Tuning a nanobody against TusD

The nanobody covers a surface of the bacterial sulfurtransferase complex subunit TusD made up of a largely hydrophobic helix, a neighboring strand and nearby loops. The structures here are models, and every effect on binding is a prediction drawn from them, not a measurement.

Target sequence: MIFSLAVYGAPYSSQASDSAYRFAAAALAGGHSIYRLFFYADGVHNATRLAAPPQDELDLPQRWRTLIQAHKIDSVVCIAAALRRGIINREEAERYERDADNLAPGFEISGLGQLVDAAVHSDRLVTFGD

Starting nanobody: QLQLVESGGGLVQPGGSLRLSCEASGFTLRGKQTGWYRQAPGKQRELVAFILRGGFIVYADSVKGRFTISRDNAKNTVYLQMNSLRPEDTAIYYCATILRIPNHPDKKRMYWGKGTPVTVSS

The two are predicted to dock like this:
């Protein structure tokens, strides 16, 4: 079965991102595939390379990066939601004259059209929100 | 025969409102993923609002707070309420629904209406 996941929750501030991660990992272990991960609203915070949780907490953004790299998952962060929340790649940082970028490797910034594209090309689009 | 028929477009002044309707025939909209795109002259077609599985709704950032999508399953119709219209909203508005391709049961595509023009101008 081909899944896509829409993730609306920030790491550590809601259960949505952890639930999505556990779903994705279980689906892949079960021999299914993931067409796209789409991070929107507060979910864009999963895609920063700068988060540093306390040592005794699950590093969920790192677990996302590891899963994405291991399975070569197409992972998209909504551009409007990301820029509004300070999640930015090199190209957009240059465009907005910012002196840093923080988008983690394996994520792309793109528009909401990619979420609807995932609905077209997946058997299921599963939404994880608050 | 599958059809999506839009109506409700027209000429309106900036700040005005319009309600677009899209009636489906040949299939039921209940449980389907459906919504609205628009295309301004010389530009590519862009997402406006879409109802995804489970009733989850997304809006383009440019229309959020001003436009509202809704569906009436009894009338097999999806609506777009457009408030606080701006000249930048001028476009042809298309209804679109994701459906399985006949004779290819594992594949889907977007099915489109013919569009309804909206002009926001003084």
């Amino acid at each position: 079965m081909i899944f896509s996941l829409a993730v609306y929750g920030a790491p550590y501030s809601s259960q949505a991102s952890d639930s999505a991660y556990r779903f994705a990992a279980a689906a892949l272990a079960g021999g299914h595939s993931i067409y796209r991960l789409f991070f929107y609203a507060d979910g864009v915070h999963n895609a920063t390379r700068l988060a540093a949780p306390p040592q005794d907490e699950l590093d969920l953004p790192q677990r996302w990066r590891t899963l994405i790299q291991a399975h070569k998952i197409d992972s998209v962060v909504c551009i409007a939601a990301a820029l509004r929340r300070g999640i930015i790649n090199r190209e957009e940082a240059e465009r907005y004259e910012r002196d840093a970028d923080n988008l983690a490797p394996g994520f792309e910034i793109s528009g909401l059209g990619q979420l609807v594209d995932a609905a077209v090309h997946s058997d299921r689009l599963v939404t994880f929100g608050d | 025969q599958l059809q999506l028929v839009e109506s409700g477009g027209g000429l309106v002044q900036p700040g005005g409102s319009l309600r677009l309707s899209c009636e489906a025939s040949g299939f039921t909209l209940r449980g389907k993923q459906t919504g609205w795109y628009r295309q301004a002259p010389g530009k590519q077609r862009e997402l406006v609002a879409f109802i995804l599985r489970g009733g989850f709704i997304v809006y383009a950032d440019s229309v959020k707070g001003r436009f509202t999508i809704s569906r009436d399953n009894a009338k097999n119709t999806v609506y777009l309420q457009m408030n606080s219209l701006r000249p930048e909203d001028t476009a042809i508005y298309y209804c679109a629904t994701i459906l399985r391709i006949p004779n290819h049961p594992d594949k889907k595509r977007m099915y489109w209406g013919k569009g309804t023009p909206v002009t926001v101008s003084s």

Numbering is sequential along each chain, not an antibody scheme. Each step mutates the baseline, the best nanobody so far; mutated residues always belong to the binder, and their partners to TusD.

1. Q: Val58 in CDR2 rests on target Leu112, while Asn103 in CDR3 has no steady partner. What follows from valine 58 to isoleucine and asparagine 103 to serine? A: The pair is predicted to strengthen binding and enters the baseline. Ile58 reaches target Leu115 while Ser103 stays free, so the extra hydrophobic reach may explain the gain, though neither mutation is tested alone.

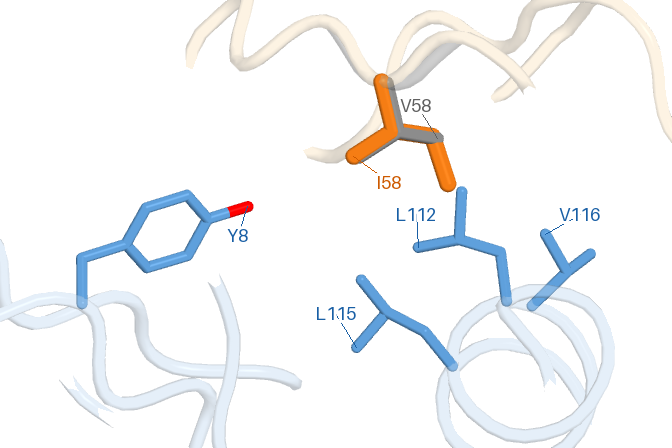
Valine 58 to isoleucine, old side chain gray and new orange, with target Leu112 and Leu115 in blue. Each close-up shows one of several predicted models, with close polar atoms joined by dashes; the text goes by what most predictions agree on, which may be fewer bonds.

2. Q: Arg53 in CDR2 lies near the similarly charged target Arg124, and Ile98 in CDR3 contacts Ala119 and Val120. How do arginine 53 to methionine and isoleucine 98 to tryptophan fare? A: They rank far lower and are dropped. No reliable binding position emerges; perhaps tryptophan is too bulky to sit against the helix.

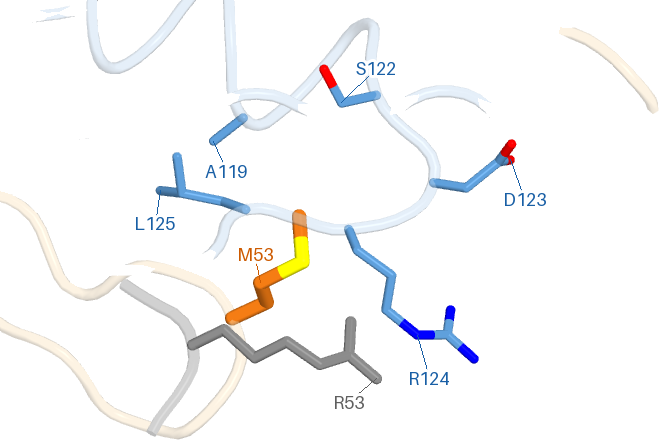
Arginine 53 to methionine near target Asp123, Arg124 and Leu125.

3. Q: Phe50 in CDR2 meets target Val116; Lys108 in CDR3 touches Val120 and hydrogen-bonds to the Ser122 backbone. What about phenylalanine 50 to tyrosine with lysine 108 to aspartate? A: Binding is predicted to weaken greatly, so the baseline stands. The complex becomes uncertain. Aspartate cannot donate lysine's hydrogen bond, and burying tyrosine's hydroxyl may also be costly.

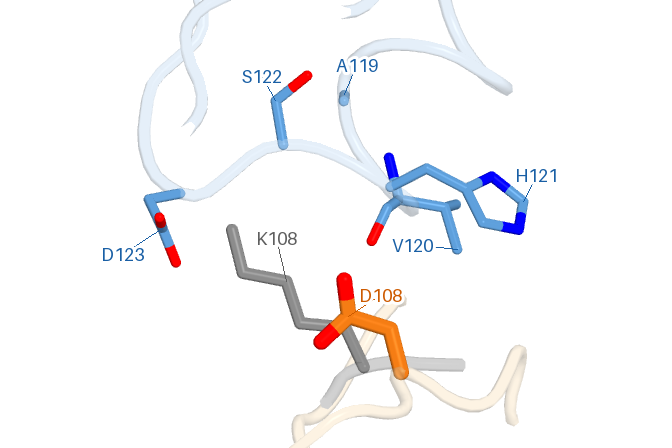
Lysine 108 to aspartate, overlaid on the earlier pose, near target Val120 and Ser122.

4. Q: Leu52 in CDR2 lies against target Leu115 and Leu125, and Arg53 still faces Arg124. Where do leucine 52 to phenylalanine and arginine 53 to glutamate rank? A: Higher, and both are kept. Phe52 adds target Val116 and Ala119, while Glu53 forms a salt bridge with Arg124 and a hydrogen bond to the Leu125 backbone. Binder Ile58 gains target Tyr40, and binder Asp61 leaves Ala80. Replacing repulsion with attraction plausibly helps, as may the broader packing.

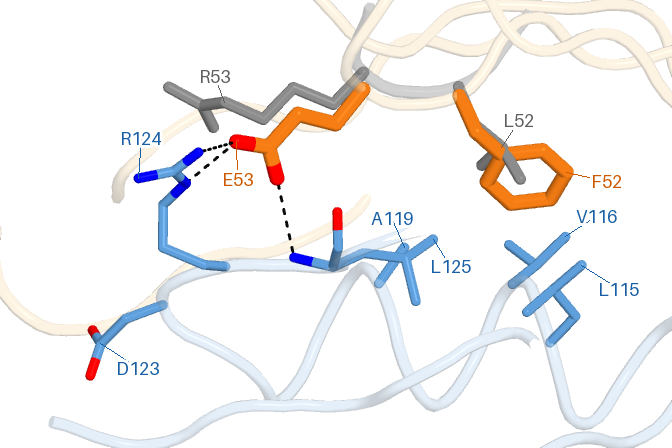
Leucine 52 to phenylalanine and arginine 53 to glutamate, with target Leu115, Arg124 and Leu125.

5. Q: Gln33 in CDR1 grazes target Ala119 and Leu125, which Phe52 also contacts. What comes of glutamine 33 to arginine plus phenylalanine 52 to tyrosine? A: The variant is far inferior by the score and is discarded. It cannot be placed with confidence. Either a new charge or a hydroxyl could disturb this nonpolar patch.

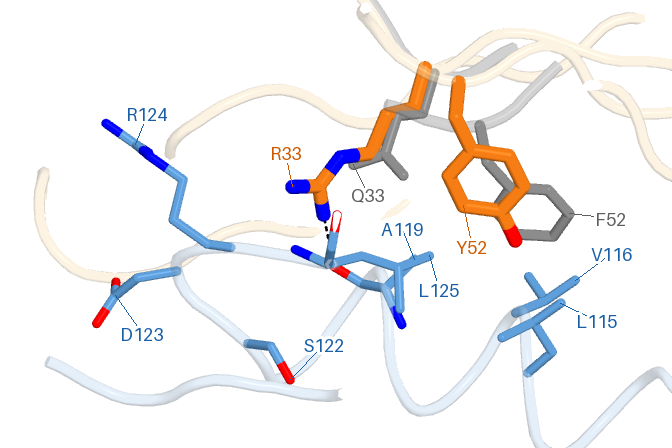
Phenylalanine 52 to tyrosine and glutamine 33 to arginine, near target Ala119, Arg124 and Leu125.

6. Q: Glu53 pairs with target Arg124, and Lys108 bonds to the backbone of target Ser122 and Asp123. How does the design take glutamate 53 to leucine and lysine 108 to isoleucine? A: They are predicted to be very harmful, and neither is kept. No trustworthy pose remains, probably because hydrocarbon side chains cannot supply those polar links.

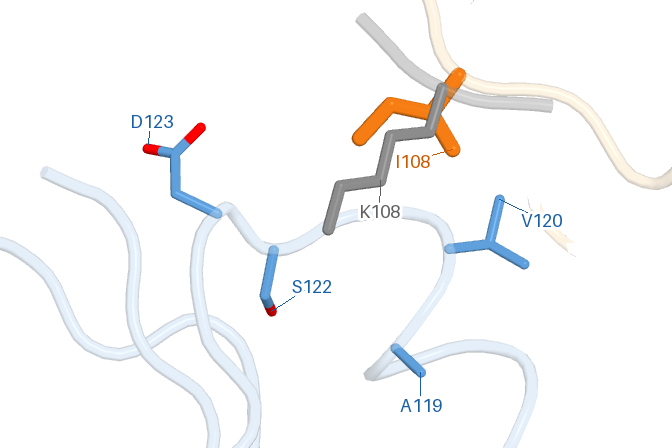
Lysine 108 to isoleucine beside target Ser122 and Asp123.

7. Q: Phe52 spans the target's helix and strand, and Ile58 touches Tyr40, Leu112 and Leu115. What if phenylalanine 52 to tyrosine accompanies isoleucine 58 to valine? A: The rank hardly moves, and the baseline stays. Tyr52 keeps the same partners, although Val58 loses target Leu115 and Phe50 loses Val116. Since tyrosine is tolerated here, Arg33 becomes the likelier culprit in step 5.

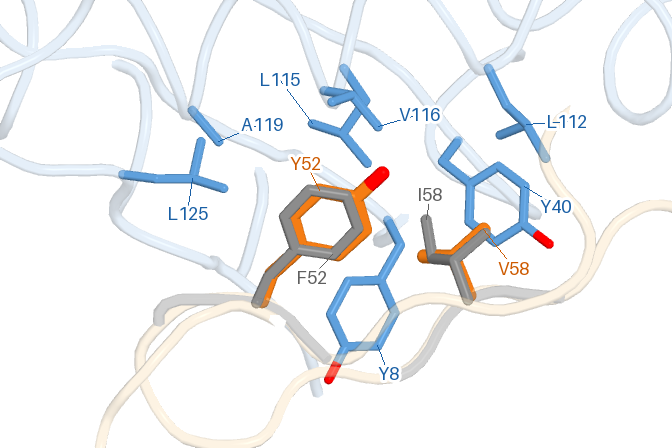
Phenylalanine 52 to tyrosine and isoleucine 58 to valine, with target Tyr40, Leu112, Leu115 and Leu125.

8. Q: Ile98 sits on target Ala119 and Val120, and Asp106 in CDR3 brushes Asp123. What is the effect of isoleucine 98 to leucine with aspartate 106 to tyrosine? A: Predicted binding weakens sharply, and both are dropped. Leu98 retains its partners, but Tyr106 finds none, and binder Leu47 and Phe50 lose target Val116. Although Lys108 gains a bond to the target's Ala119 backbone, the nanobody may sit less snugly.

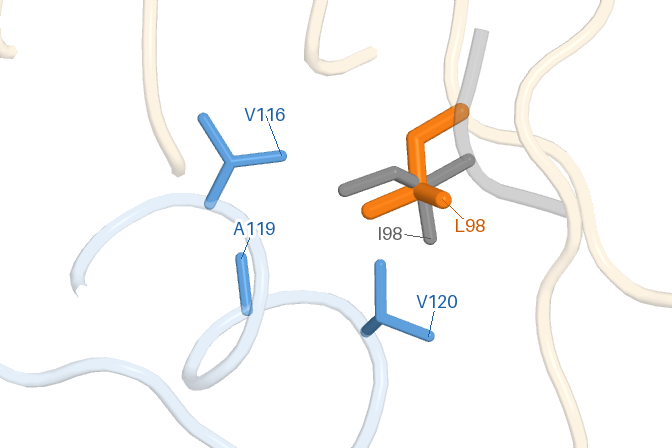
Isoleucine 98 to leucine near target Val116, Ala119 and Val120.

9. Q: Gln33 skims target Ala119 and Leu125, as Met110 in CDR3 does Val116 and Val120. How do glutamine 33 to isoleucine and methionine 110 to phenylalanine compare? A: They rank lower and are set aside. Phe110 packs against both valines and Ile33 grazes Ala119, but Glu53 loses its salt bridge and hydrogen bond. That loss may outweigh the added packing.

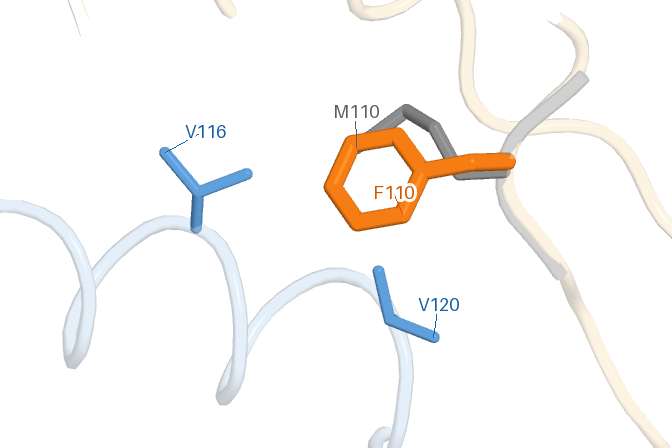
Methionine 110 to phenylalanine beside target Val116 and Val120.

10. Q: Tyr59 in CDR2 lightly touches target Tyr40 and Leu112, and Met110 still skims the valines. What happens with tyrosine 59 to valine and methionine 110 to isoleucine? A: They are predicted to be harmless but do not displace the baseline. Val59 remains peripheral, Ile110 settles on target Val120, and binder Asp61 regains Ala80. Neither original side chain seems essential.

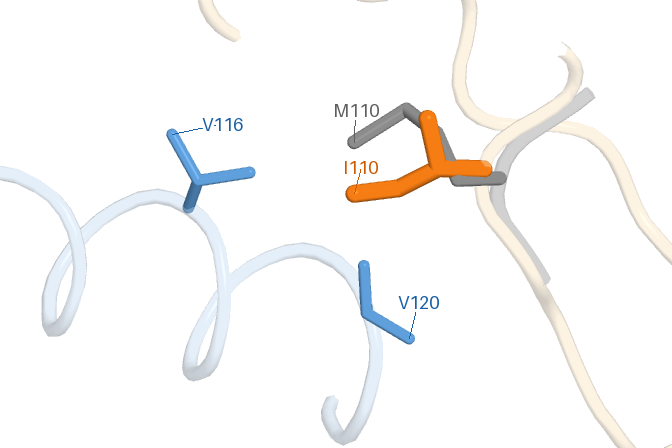
Methionine 110 to isoleucine beside target Val116 and Val120.

11. Q: Phe50 contacts target Val116, while Phe52 covers Leu115, Val116, Ala119 and Leu125. Where do phenylalanine 50 to tryptophan and phenylalanine 52 to proline land? A: Far below the baseline, which remains. Trp50 keeps Val116, but Pro52 scarcely reaches the target, and Glu53 loses its hydrogen bond. Proline may leave a gap and distort CDR2, which new contacts from binder Phe56, Ile58 and Tyr59 fail to offset.

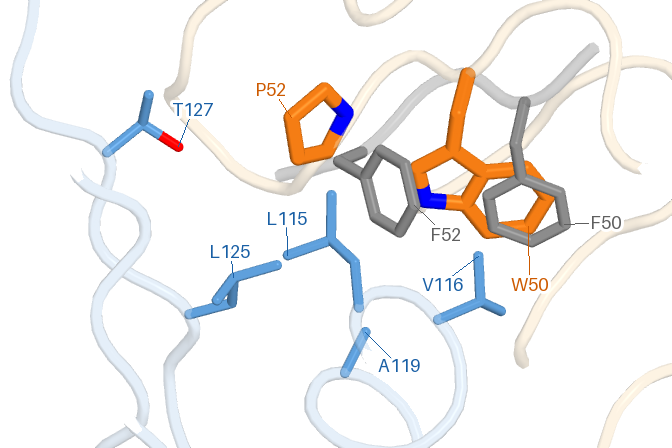
Phenylalanine 52 to proline and phenylalanine 50 to tryptophan, with target Val116, Leu125 and Thr127.

12. Q: Tyr59 brushes target Tyr40 and Leu112, and Lys108 bonds to the Ser122 and Asp123 backbone. What about tyrosine 59 to lysine with lysine 108 to tyrosine? A: This exchange ranks far lower and is rejected. The model finds no dependable arrangement. Since position 59 tolerates valine, losing Lys108 is the likelier cause, though a charge at 59 could contribute.

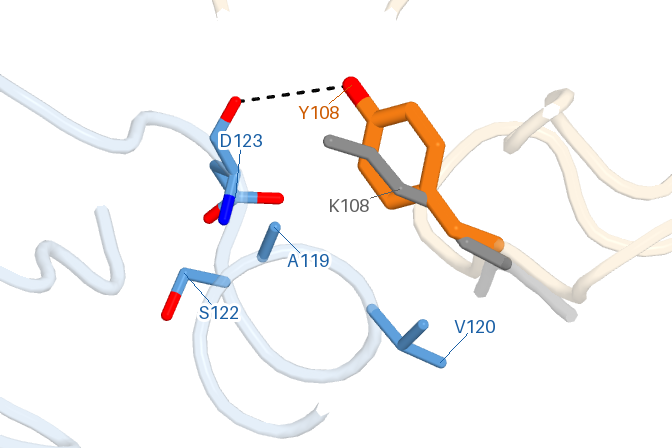
Lysine 108 to tyrosine near target Val120, Ser122 and Asp123.

13. Q: Phe52 still bridges helix and strand, and Arg100 in CDR3 grazes target Asp123. What results from phenylalanine 52 to leucine and arginine 100 to proline? A: The variant is superior by the score and becomes the baseline. Leu52 contacts only target Leu115 and Leu125, and Pro100 has no steady partner. Glu53 and Asp61 gain packing on target Leu125 and Ala80, while Ile58 and Lys108 lose Tyr40 and Val120. These contacts offer no clear explanation; proline may stiffen CDR3 in a suitable shape.

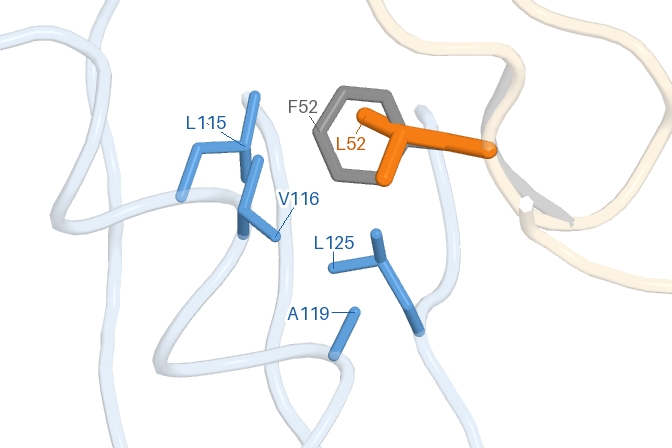
Phenylalanine 52 to leucine among target Leu115, Val116, Ala119 and Leu125.

14. Q: In CDR3, Ser103 has no lasting contact and Arg109 just reaches target Val120. Do serine 103 to arginine and arginine 109 to lysine matter? A: Predicted binding is about the same, so the baseline holds. Arg103 stays free and Lys109 marginal, which probably accounts for the tie.

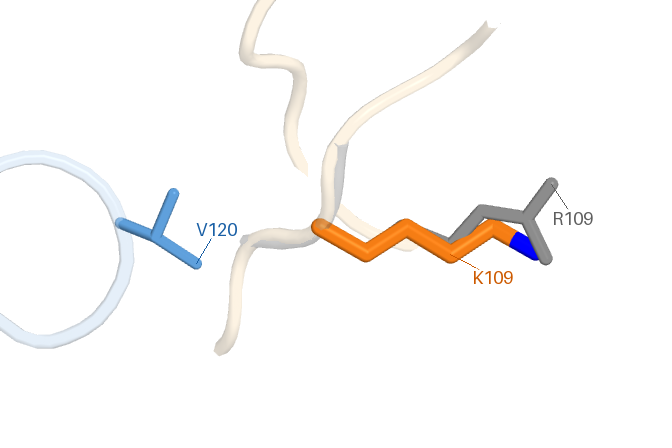
Arginine 109 to lysine near target Val120.

15. Q: Phe56 in CDR2 lies on target Tyr8 and Thr127, and Ile98 on Ala119 and Val120. How do phenylalanine 56 to tyrosine and isoleucine 98 to valine fare? A: They rank roughly level and are not adopted. Tyr56 keeps only Thr127 and Val98 only Val120, suggesting that these similar side chains preserve enough packing.

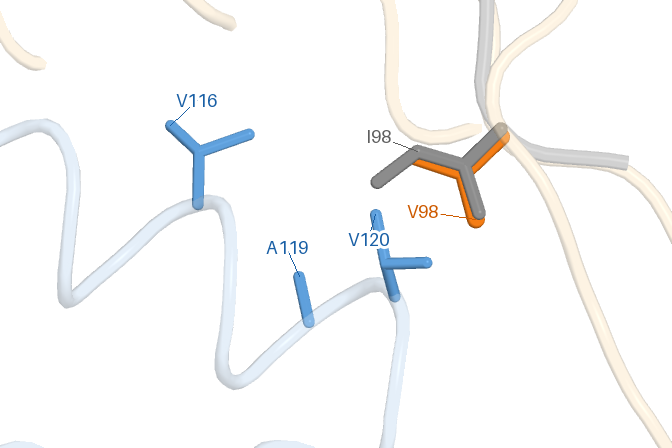
Isoleucine 98 to valine beside target Ala119 and Val120.

16. Q: Neither Arg30 in CDR1 nor His104 in CDR3 steadily touches TusD. What follows from arginine 30 to alanine and histidine 104 to arginine? A: The pair is predicted to be harmless, with no reason to replace the baseline. Both new residues also lack partners, presumably why little changes.

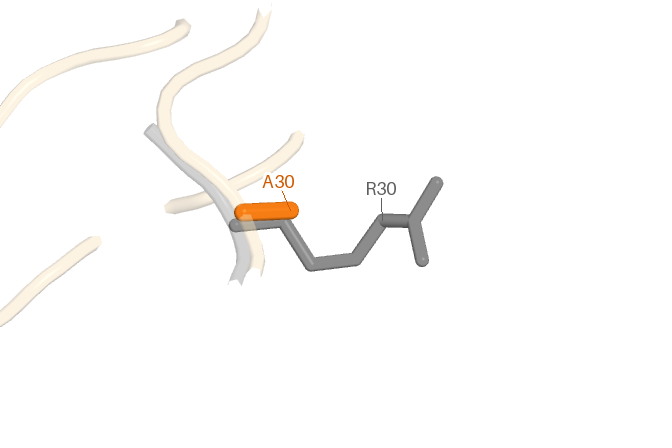
Arginine 30 to alanine, with no target residue close enough to draw.

17. Q: Asp106 skims target Asp123, while Lys108 bonds to the backbone there and at Ser122. What comes of aspartate 106 to arginine plus lysine 108 to tryptophan? A: Binding is predicted to weaken severely, and neither carries forward. The pose is unreliable. Any attraction between Arg106 and target Asp123 apparently cannot make up for a bulky ring in lysine's place.

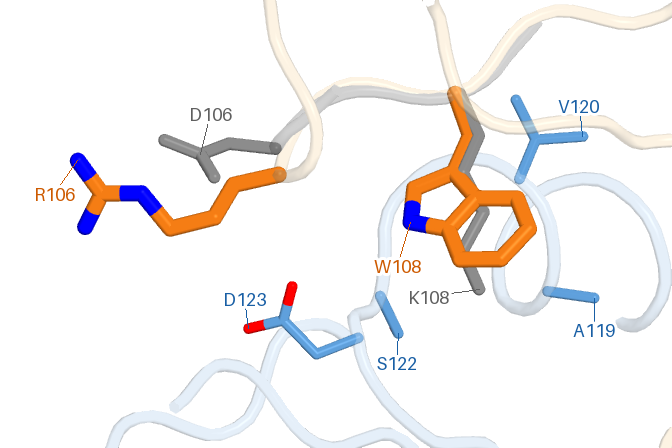
Lysine 108 to tryptophan and aspartate 106 to arginine, overlaid on the earlier pose, near target Ser122 and Asp123.

18. Q: With Phe50 on target Val116 and Asp106 beside Asp123, where do phenylalanine 50 to tyrosine and aspartate 106 to tyrosine rank? A: Far lower, leaving the baseline intact. No convincing complex forms in the model. Each mutation also appears in an earlier steep drop, so a buried hydroxyl, an altered CDR3 or both could be responsible.

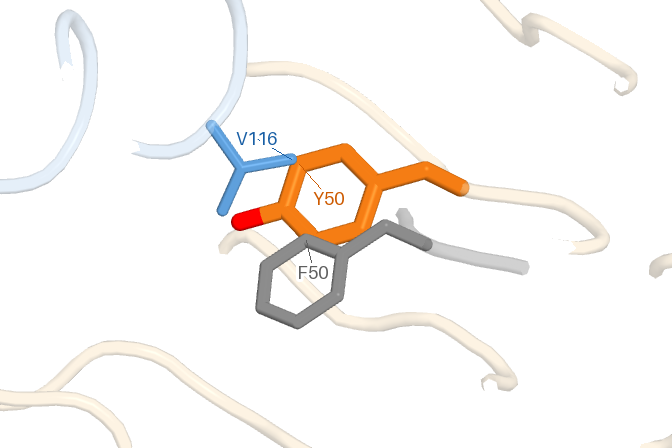
Phenylalanine 50 to tyrosine beside target Val116.

The best design is the baseline from step 13, which ranks far higher than the start and has a confidently modeled interface. It carries arginine 53 to glutamate, valine 58 to isoleucine, arginine 100 to proline and asparagine 103 to serine.

Final nanobody: QLQLVESGGGLVQPGGSLRLSCEASGFTLRGKQTGWYRQAPGKQRELVAFILEGGFIIYADSVKGRFTISRDNAKNTVYLQMNSLRPEDTAIYYCATILPIPSHPDKKRMYWGKGTPVTVSS

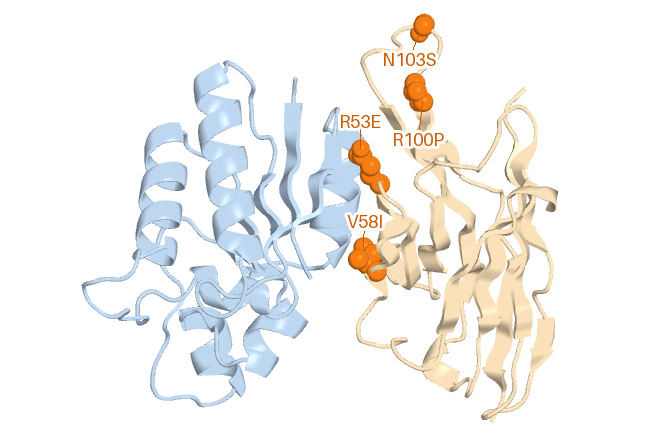
The final complex, with TusD pale blue, the nanobody pale orange and side chains that differ from the start as orange spheres.

So what does TusD want? The predictions favor hydrophobic cover for its helix, from Leu112 to Val120, supplied by binder Leu47, Phe50, Leu52, Ile58 and Ile98, with an aromatic ring at 56 against target Thr127. Position 52 also accommodates phenylalanine or tyrosine, while 58 and 98 suit beta-branched isoleucine or valine.

Around that core, they favor matched polar partners: binder Glu53 for target Arg124 and the Leu125 backbone, and binder Lys108 for the target's Ser122 and Asp123 backbone. Framework Asp61 adds a salt bridge to target Arg84, and Lys64 a hydrogen bond to target Tyr40. Pro100 may help indirectly.

Because the mutations come in pairs, individual blame is tentative. Still, the predictions argue against replacing the binder's Lys108, Phe50 or Asp106, and against a positive charge at 33 or 53, proline at 52, and leucine or tryptophan at 98.